Antibody Fv variants against a Streptomyces DUF1398 protein

The target was a DUF1398 domain-containing protein from Streptomyces.

Target sequence: MRQAGVTRCRMAVPANAFLYLTEHGDVVVQGEPLVTGFALAPQFDEAALIAALRADQAGETTFPEFVRGCWDAGIVWYDVDTAARTCTYYGAGGDSYTENYPTVTLP

Starting Fv, numbered sequentially along each chain: VH: EVQLVQSGAEVKKPGESLKISCKGSGYTFTDFRIGWVRQMPGKGLEWMGIIILEYDLIRYSPSFQGQVTISADKSITTAYLQWSSLKASDTAMYYCARESPGGSEVPSLLWGQGTLVTVSS VL: DIVMTQTPLSSPVTLGQPASISCRSSQSLLRYLGFILLSWLQQRPGQPPRLLIYEVSNRASGVPDRFSGSGAGTDFTLKISRVEAEDVGVYYCMQSTNGSHTFGGGTKVEIK

Predicted complex (target, then binder):
Amino acid sequence: MRQAGVTRCRMAVPANAFLYLTEHGDVVVQGEPLVTGFALAPQFDEAALIAALRADQAGETTFPEFVRGCWDAGIVWYDVDTAARTCTYYGAGGDSYTENYPTVTLP
Amino acid sequence: EVQLVQSGAEVKKPGESLKISCKGSGYTFTDFRIGWVRQMPGKGLEWMGIIILEYDLIRYSPSFQGQVTISADKSITTAYLQWSSLKASDTAMYYCARESPGGSEVPSLLWGQGTLVTVSS
Amino acid sequence: DIVMTQTPLSSPVTLGQPASISCRSSQSLLRYLGFILLSWLQQRPGQPPRLLIYEVSNRASGVPDRFSGSGAGTDFTLKISRVEAEDVGVYYCMQSTNGSHTFGGGTKVEIK
Repeated sequence: MRQAGVTRCRMAVPANAFLYLTEHGDVVVQGEPLVTGFALAPQFDEAALIAALRADQAGETTFPEFVRGCWDAGIVWYDVDTAARTCTYYGAGGDSYTENYPTVTLP
Repeated sequence: EVQLVQSGAEVKKPGESLKISCKGSGYTFTDFRIGWVRQMPGKGLEWMGIIILEYDLIRYSPSFQGQVTISADKSITTAYLQWSSLKASDTAMYYCARESPGGSEVPSLLWGQGTLVTVSS
Repeated sequence: DIVMTQTPLSSPVTLGQPASISCRSSQSLLRYLGFILLSWLQQRPGQPPRLLIYEVSNRASGVPDRFSGSGAGTDFTLKISRVEAEDVGVYYCMQSTNGSHTFGGGTKVEIK
């Protein structure tokens, strides 16, 4: 997957779907959707999002639990930029939150 | 140089306490985590638990919860694994490993040399 | 808990011939950054484990290119294209879900 030159991916939270942008075309990997049909996103809640992030980063949640936490915090999608090592979380109303994801720097 | 150096081999009797150490050097200690792995003689690897230095959290594998204590002293860049009362079944090799922060693509890149603990009557 | 099932238990191989090791996870190893957190460790006799492959197919620094990893879904494979004497040891697959690991049972690679 990463060896295919992936520089960015987008996670569509209600669909539980990753879109990987590769040199050889786009790839989708989908899990069990949170939402089928019509639903309105909850209000964007940055504090709730950060709490969900820290819980998952500390190993306290499974990935499905994290995805649910993102949706409940009003996150509709998020983008992972592997070059910048950033992750940006977007709400339906234009709100967003960006943080750097952990570095694996070697000596 | 970047390394994890563990304390030396231990020969103990059942019921004795023990604290073994894992000293990290050559990197920013609090940017990473320290996990502990047991390997009983002739057996595979077993995950014991981890100290998550960036959040000051300790998480144990269910099999080891209440059986050992994981801790660290950030001022001397050292993690510890501790038993209050050793059993013969604690005889094993114990490894520490430097773990990347959660979700990162590169896990357990750096391993200590291991500490052999022998518990016999 | 995630179960990692590894086959074969033992893989005797003639020097210079290929070896292939399989690993299956009981559930998806995909995490929030889009990485599949499946790694391979090598443990040579009398030595600590060494990270060989991470994120399915990436070789760790200093790992020869005769080692390759692949996978789809929950099925993963480590291949050694031409086994050398220094490759003798036990190989483990490992899942890495946010501060928790589960190891496969190990595969002993030995020269016959």

All structures, and every verdict on whether a change helped binding, hurt it or left it alone, were computed rather than measured.

The first step made heavy R33L in the starting design, which served as the template. Heavy Arg33, in CDR-H1, had hydrogen bonded to the backbone of target Gln57. Predicted affinity fell, and the variant could not be placed reliably on the target. A leucine side chain cannot donate a hydrogen bond, which may account for the loss.

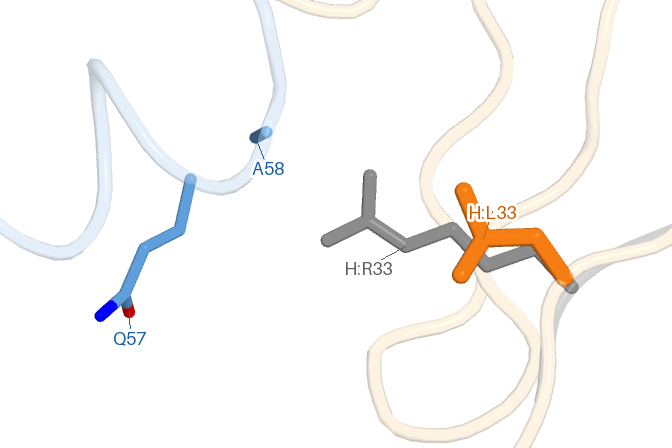
Heavy R33L overlaid on the template's pose near target Gln57 and Ala58, with the old side chain gray, the new one orange and target residues blue. Only one of the repeated predictions is pictured each time, with dashes for its possible hydrogen bonds; the discussion ignores those that don't recur across predictions.

Next came heavy Y55K + heavy E105G + light Y32L. Heavy Tyr55 had lain against target Arg54, Gln57 and Ala58, hydrogen bonding to Gln57, while heavy Glu105 formed a salt bridge with target Arg85. Light Tyr32, in CDR-L1, had nestled among target Leu53, Phe63 and Phe66 and also bonded to Gln57. The modelled interaction got much weaker, with no dependable pose. Giving up aromatic packing and a charge pair together was probably too costly, though the blame cannot be divided.

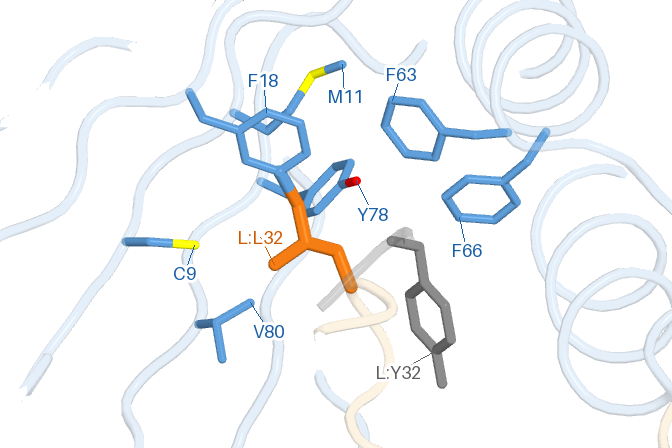
Light Y32L, shown with target Phe18, Phe63, Phe66 and Tyr78.

Heavy R33T again replaced the arginine that bonded to the backbone of target Gln57. This was computed to be unfavorable and left the binding geometry uncertain. Threonine is polar but short, so together with the leucine result it suggests that this template relied on arginine's long reach.

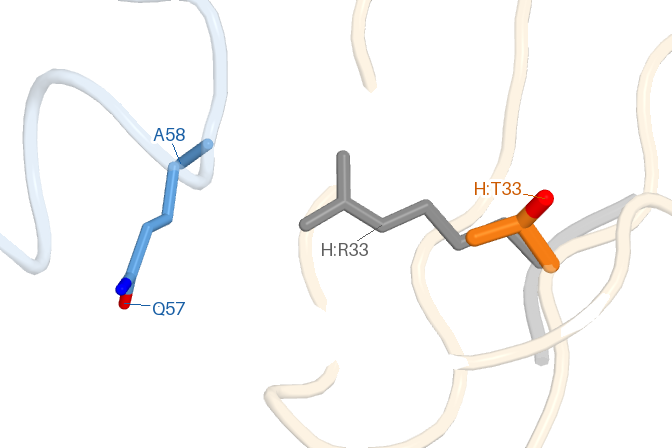
Heavy R33T overlaid on the template's pose, beside target Gln57 and Ala58.

Light L30M altered a CDR-L1 leucine that rested on target Phe18. Predicted affinity dropped, and no trustworthy pose emerged. Methionine is also hydrophobic, so the cost may lie in trading a compact, branched side chain for a more flexible one.

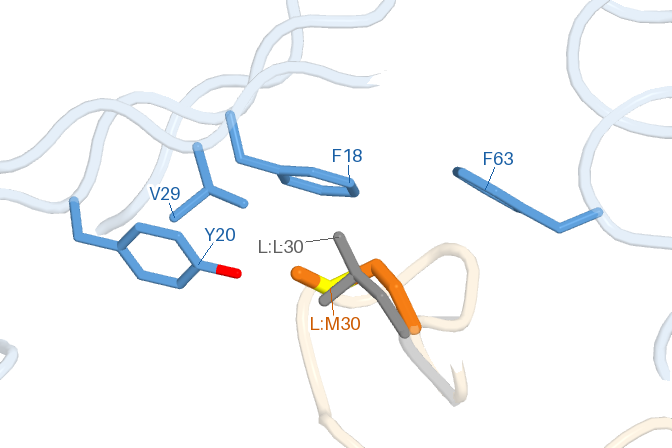
Light L30M among target Phe18, Tyr20, Val29 and Phe63.

The following step combined heavy Y55M + light L30F + light L33F. Heavy Tyr55 had touched target Arg54, Gln57 and Ala58, light Leu30 target Phe18, and light Leu33 target Val80, Cys87 and Tyr101. The set was computed to be strongly unfavorable, and its contacts could not be established. The larger rings may have crowded CDR-L1, but the loss of the tyrosine's hydrogen bond could also have contributed.

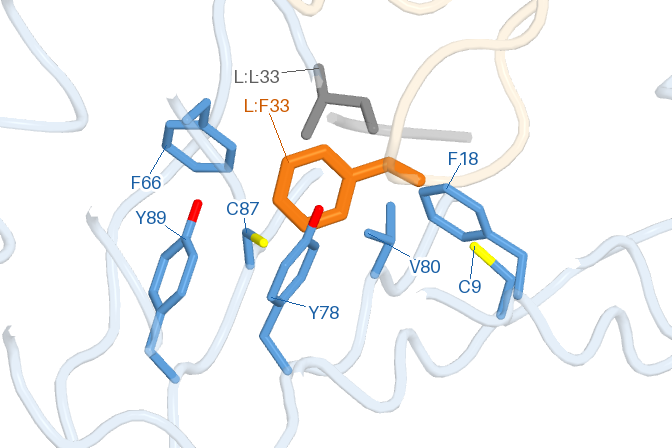
Light L33F overlaid on the template's pose, with target Phe18, Val80, Cys87 and Tyr89.

Light L33G removed the side chain that met target Val80, Cys87 and Tyr101. The modelled interaction weakened, without a well-defined pose. Glycine probably left this hydrophobic patch uncovered and made the loop more mobile.

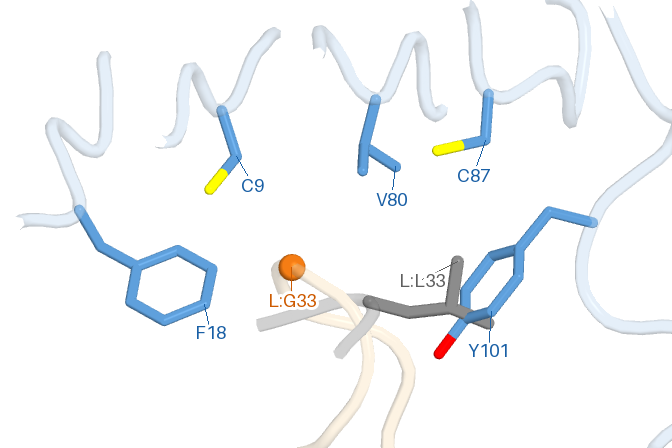
Light L33G facing target Val80, Cys87 and Tyr101.

Light R31N, still on the starting template, replaced a CDR-L1 arginine that formed a salt bridge with target Asp56, bonded to the backbone of target Thr61 and leaned on target Phe63. Predicted affinity rose sharply, and this variant became the template. Light Asn31 only grazed target Phe18 and Phe63, while light Asn98 in CDR-L3 gained contact with target Thr62. These contacts do not readily explain so large a gain. One possibility is that accommodating the bulky arginine cost more than its bonds repaid.

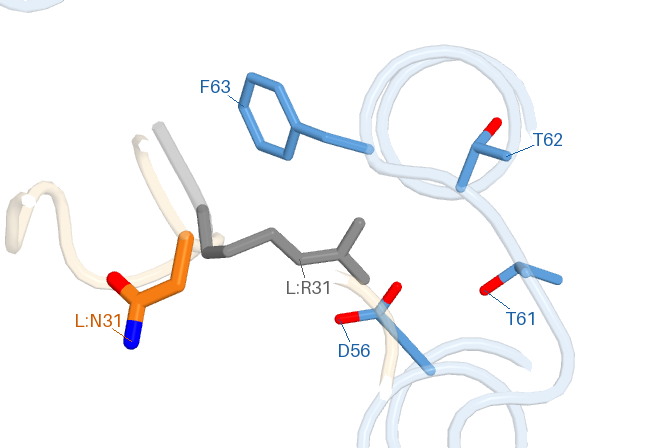
Light R31N near target Asp56, Thr61, Thr62 and Phe63.

Light F35L trimmed a CDR-L1 residue that in this template lay against target Thr82 and Tyr101. Predicted binding was essentially unchanged, so the template kept its phenylalanine. The leucine found no lasting contact, and light Leu33 lost touch with target Cys87. The ring's packing apparently contributed little.

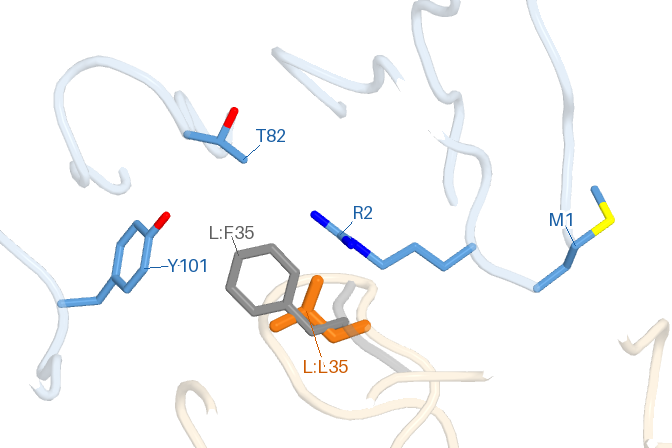
Light F35L with target Met1, Arg2, Thr82 and Tyr101.

Light Y32R exchanged the tyrosine that sat among target Leu53, Gln57, Phe63 and Phe66 and hydrogen bonded to Gln57. The modelled interaction got stronger, and the change was carried forward. Arginine kept the packing against target Leu53, Phe63 and Phe66 and a backbone hydrogen bond to target Tyr78. It gave up Gln57 but formed salt bridges with target Asp56 and Glu99. The pocket seems to suit a long side chain whose stem lies along hydrophobic walls while its positive tip reaches the acids.

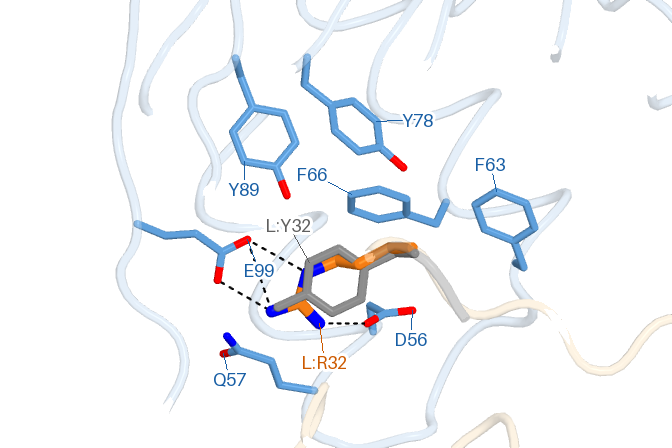
Light Y32R surrounded by target Asp56, Gln57, Phe63, Phe66, Tyr78 and Glu99.

Light R32F then put an aromatic ring in place of the arginine that bridged target Asp56 and Glu99. Predicted affinity fell steeply, and no convincing pose was found. Phenylalanine offers neither arginine's charge nor tyrosine's hydroxyl, which suggests that hydrophobic bulk alone does not satisfy this pocket.

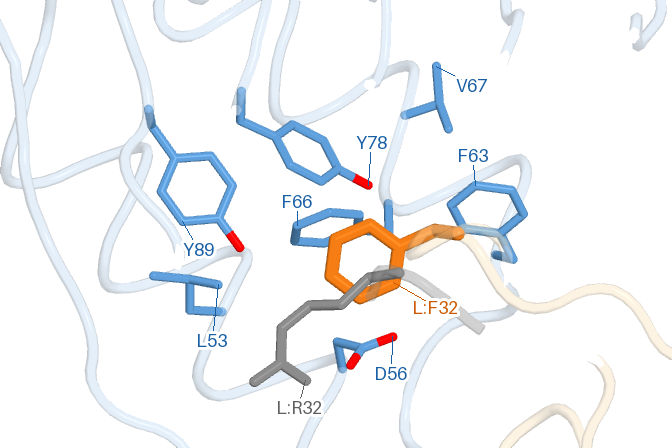
Light R32F overlaid on the template's pose, among target Leu53, Asp56, Phe63 and Phe66.

The next step was heavy L57A + heavy G102P + light F35L. Heavy Leu57 in CDR-H2 had only brushed target Ala58 and Glu60, heavy Gly102 in CDR-H3 had skimmed target Gln57, and light Phe35 had rested on target Tyr101. The combination was computed to be favorable and became the template. Heavy Ala57 settled against target Ala58, heavy Pro102 lightly met target Tyr101 and Pro102, and light Leu35 reached target Met1.

Elsewhere, heavy Ser104 and Glu105 gained backbone hydrogen bonds to target Arg2, and heavy Pro107 packed against it. Heavy Arg33 and Tyr55 lost their hydrogen bonds to target Gln57, and Tyr55 left target Arg54. Proline may have shaped CDR-H3 toward the target's N-terminus, but no single change can take the credit, and light F35L alone had been neutral on an earlier template.

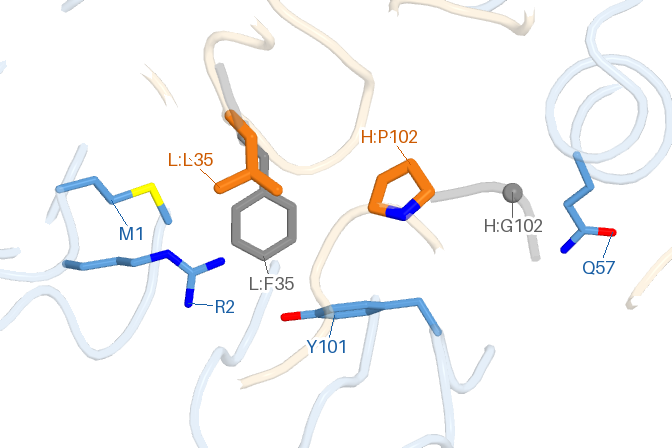
Light F35L and heavy G102P, with target Met1, Arg2, Gln57 and Tyr101.

Light L33Y enlarged a leucine whose steady partner was now target Tyr101. The modelled interaction got weaker. The tyrosine touched target Cys87 as well as Tyr101, and the heavy chain picked up contacts with target Gln57, Ala58 and Arg85, while light Tyr54 lost target Arg2. The contacts alone do not explain the decline. Since glycine also did worse here, a medium-sized aliphatic side chain may fit best.

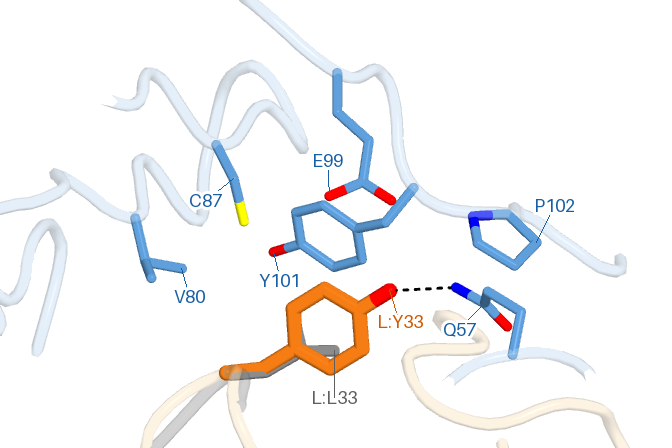
Light L33Y beside target Val80, Cys87, Glu99 and Tyr101.

In heavy T28D + heavy V106Y + heavy L109F, only Val106 had a steady partner beforehand, target Leu106. Predicted affinity stayed about level, and the template was retained. None of the new side chains held a contact, although heavy Gly103 gained a backbone hydrogen bond to target Arg85. These positions appear tolerant, unless opposing effects cancelled.

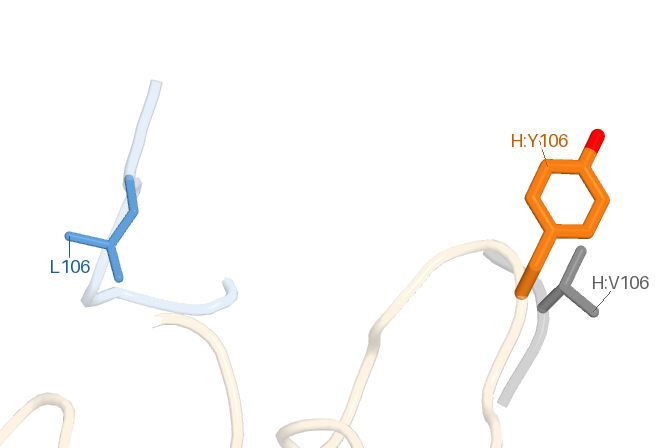
Heavy V106Y near target Leu106.

Another step joined heavy Y55N + heavy E105S + light R32N. Heavy Tyr55 had lain on target Gln57, and heavy Glu105 had bonded to target Arg2 and Arg85. Light Arg32 had filled its pocket, pairing with target Asp56 and Glu99 and hydrogen bonding to target Tyr89. The result was computed to be highly unfavorable. Both new heavy residues lost steady contact, and light Asn32 kept only target Phe63, Phe66 and the backbone bond to Tyr78. CDR-H3 also let go of target Arg2, and new contacts with target Gln57 and Pro107 did not compensate. The lost salt bridges are a likely cause, though the changes were not separated.

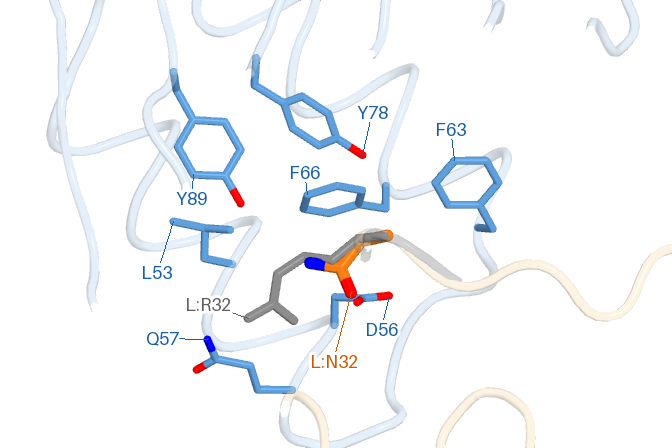
Light R32N with target Leu53, Asp56, Phe63, Phe66, Tyr78 and Tyr89.

Light N58D placed an acid in CDR-L2, where asparagine had packed against target Arg2. The modelled interaction hardly changed, and the template stood. The aspartate only brushed target Gln3, and heavy Ser104, Glu105 and Pro107 lost their contacts with target Arg2. Those contacts may therefore be less important than they looked.

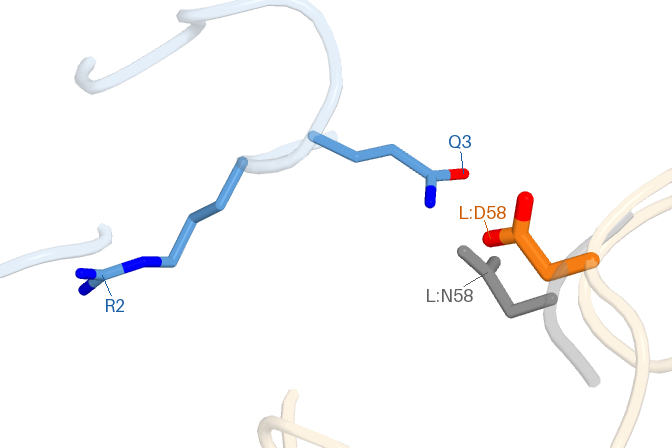
Light N58D beside target Arg2 and Gln3.

Heavy S108Y enlarged a CDR-H3 serine that made glancing contact with target Leu106. Predicted affinity was much the same, and the change was not kept. The tyrosine had no stable partner. Other binder residues gained contacts with target Gln3, Arg85 and Val104 while some with Arg2 disappeared, suggesting that this edge of the interface can rearrange at little cost.

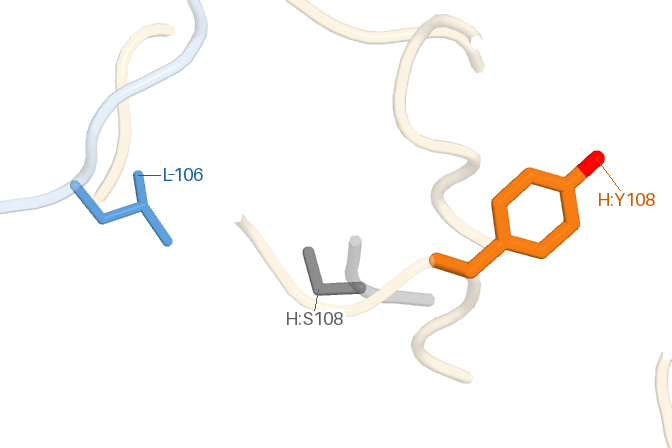
Heavy S108Y near target Leu106.

The best design overall carried heavy L57A + heavy G102P + light R31N + light Y32R + light F35L. Its predicted binding was far stronger than that of the start, and its interface was modelled with confidence.

Final sequence: VH: EVQLVQSGAEVKKPGESLKISCKGSGYTFTDFRIGWVRQMPGKGLEWMGIIILEYDAIRYSPSFQGQVTISADKSITTAYLQWSSLKASDTAMYYCARESPPGSEVPSLLWGQGTLVTVSS VL: DIVMTQTPLSSPVTLGQPASISCRSSQSLLNRLGLILLSWLQQRPGQPPRLLIYEVSNRASGVPDRFSGSGAGTDFTLKISRVEAEDVGVYYCMQSTNGSHTFGGGTKVEIK

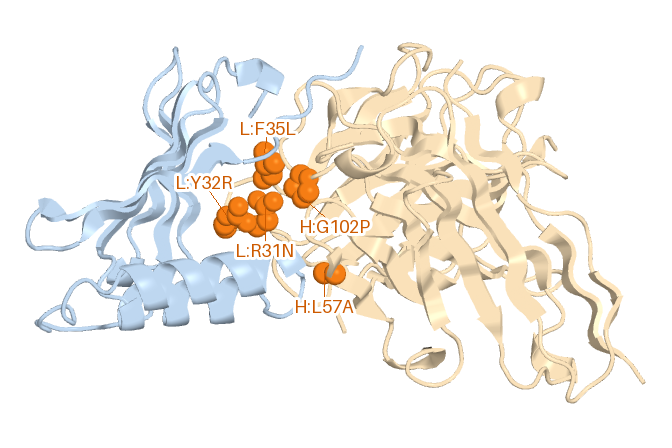
The whole final complex, with the target pale blue, the binder pale orange and side chains that differ from the start as orange spheres.

For this target, the predictions favor an interface anchored by light CDR-L1. Light position 32 did best with arginine, which packed against target Leu53, Phe63 and Phe66 while pairing with Asp56 and Glu99. Beside it, small, neutral asparagine was much preferred to arginine at light 31. Leucine suited light 30, against target Phe18 and Phe63, and light 33, against target Tyr101. Heavy Ala57, heavy Pro102 and light Leu35 were favored as a set. Aromatic heavy Tyr55 at target Gln57 and acidic heavy Glu105 at target Arg85 are prudent to keep, although neither was changed alone.

The predictions argue against phenylalanine at light 32, glycine or tyrosine at light 33, methionine at light 30 and, at least in the starting design, leucine or threonine in place of heavy Arg33. Larger aromatics at heavy 106, 108 and 109, and an acid at light 58, brought no computed benefit in the variants tried.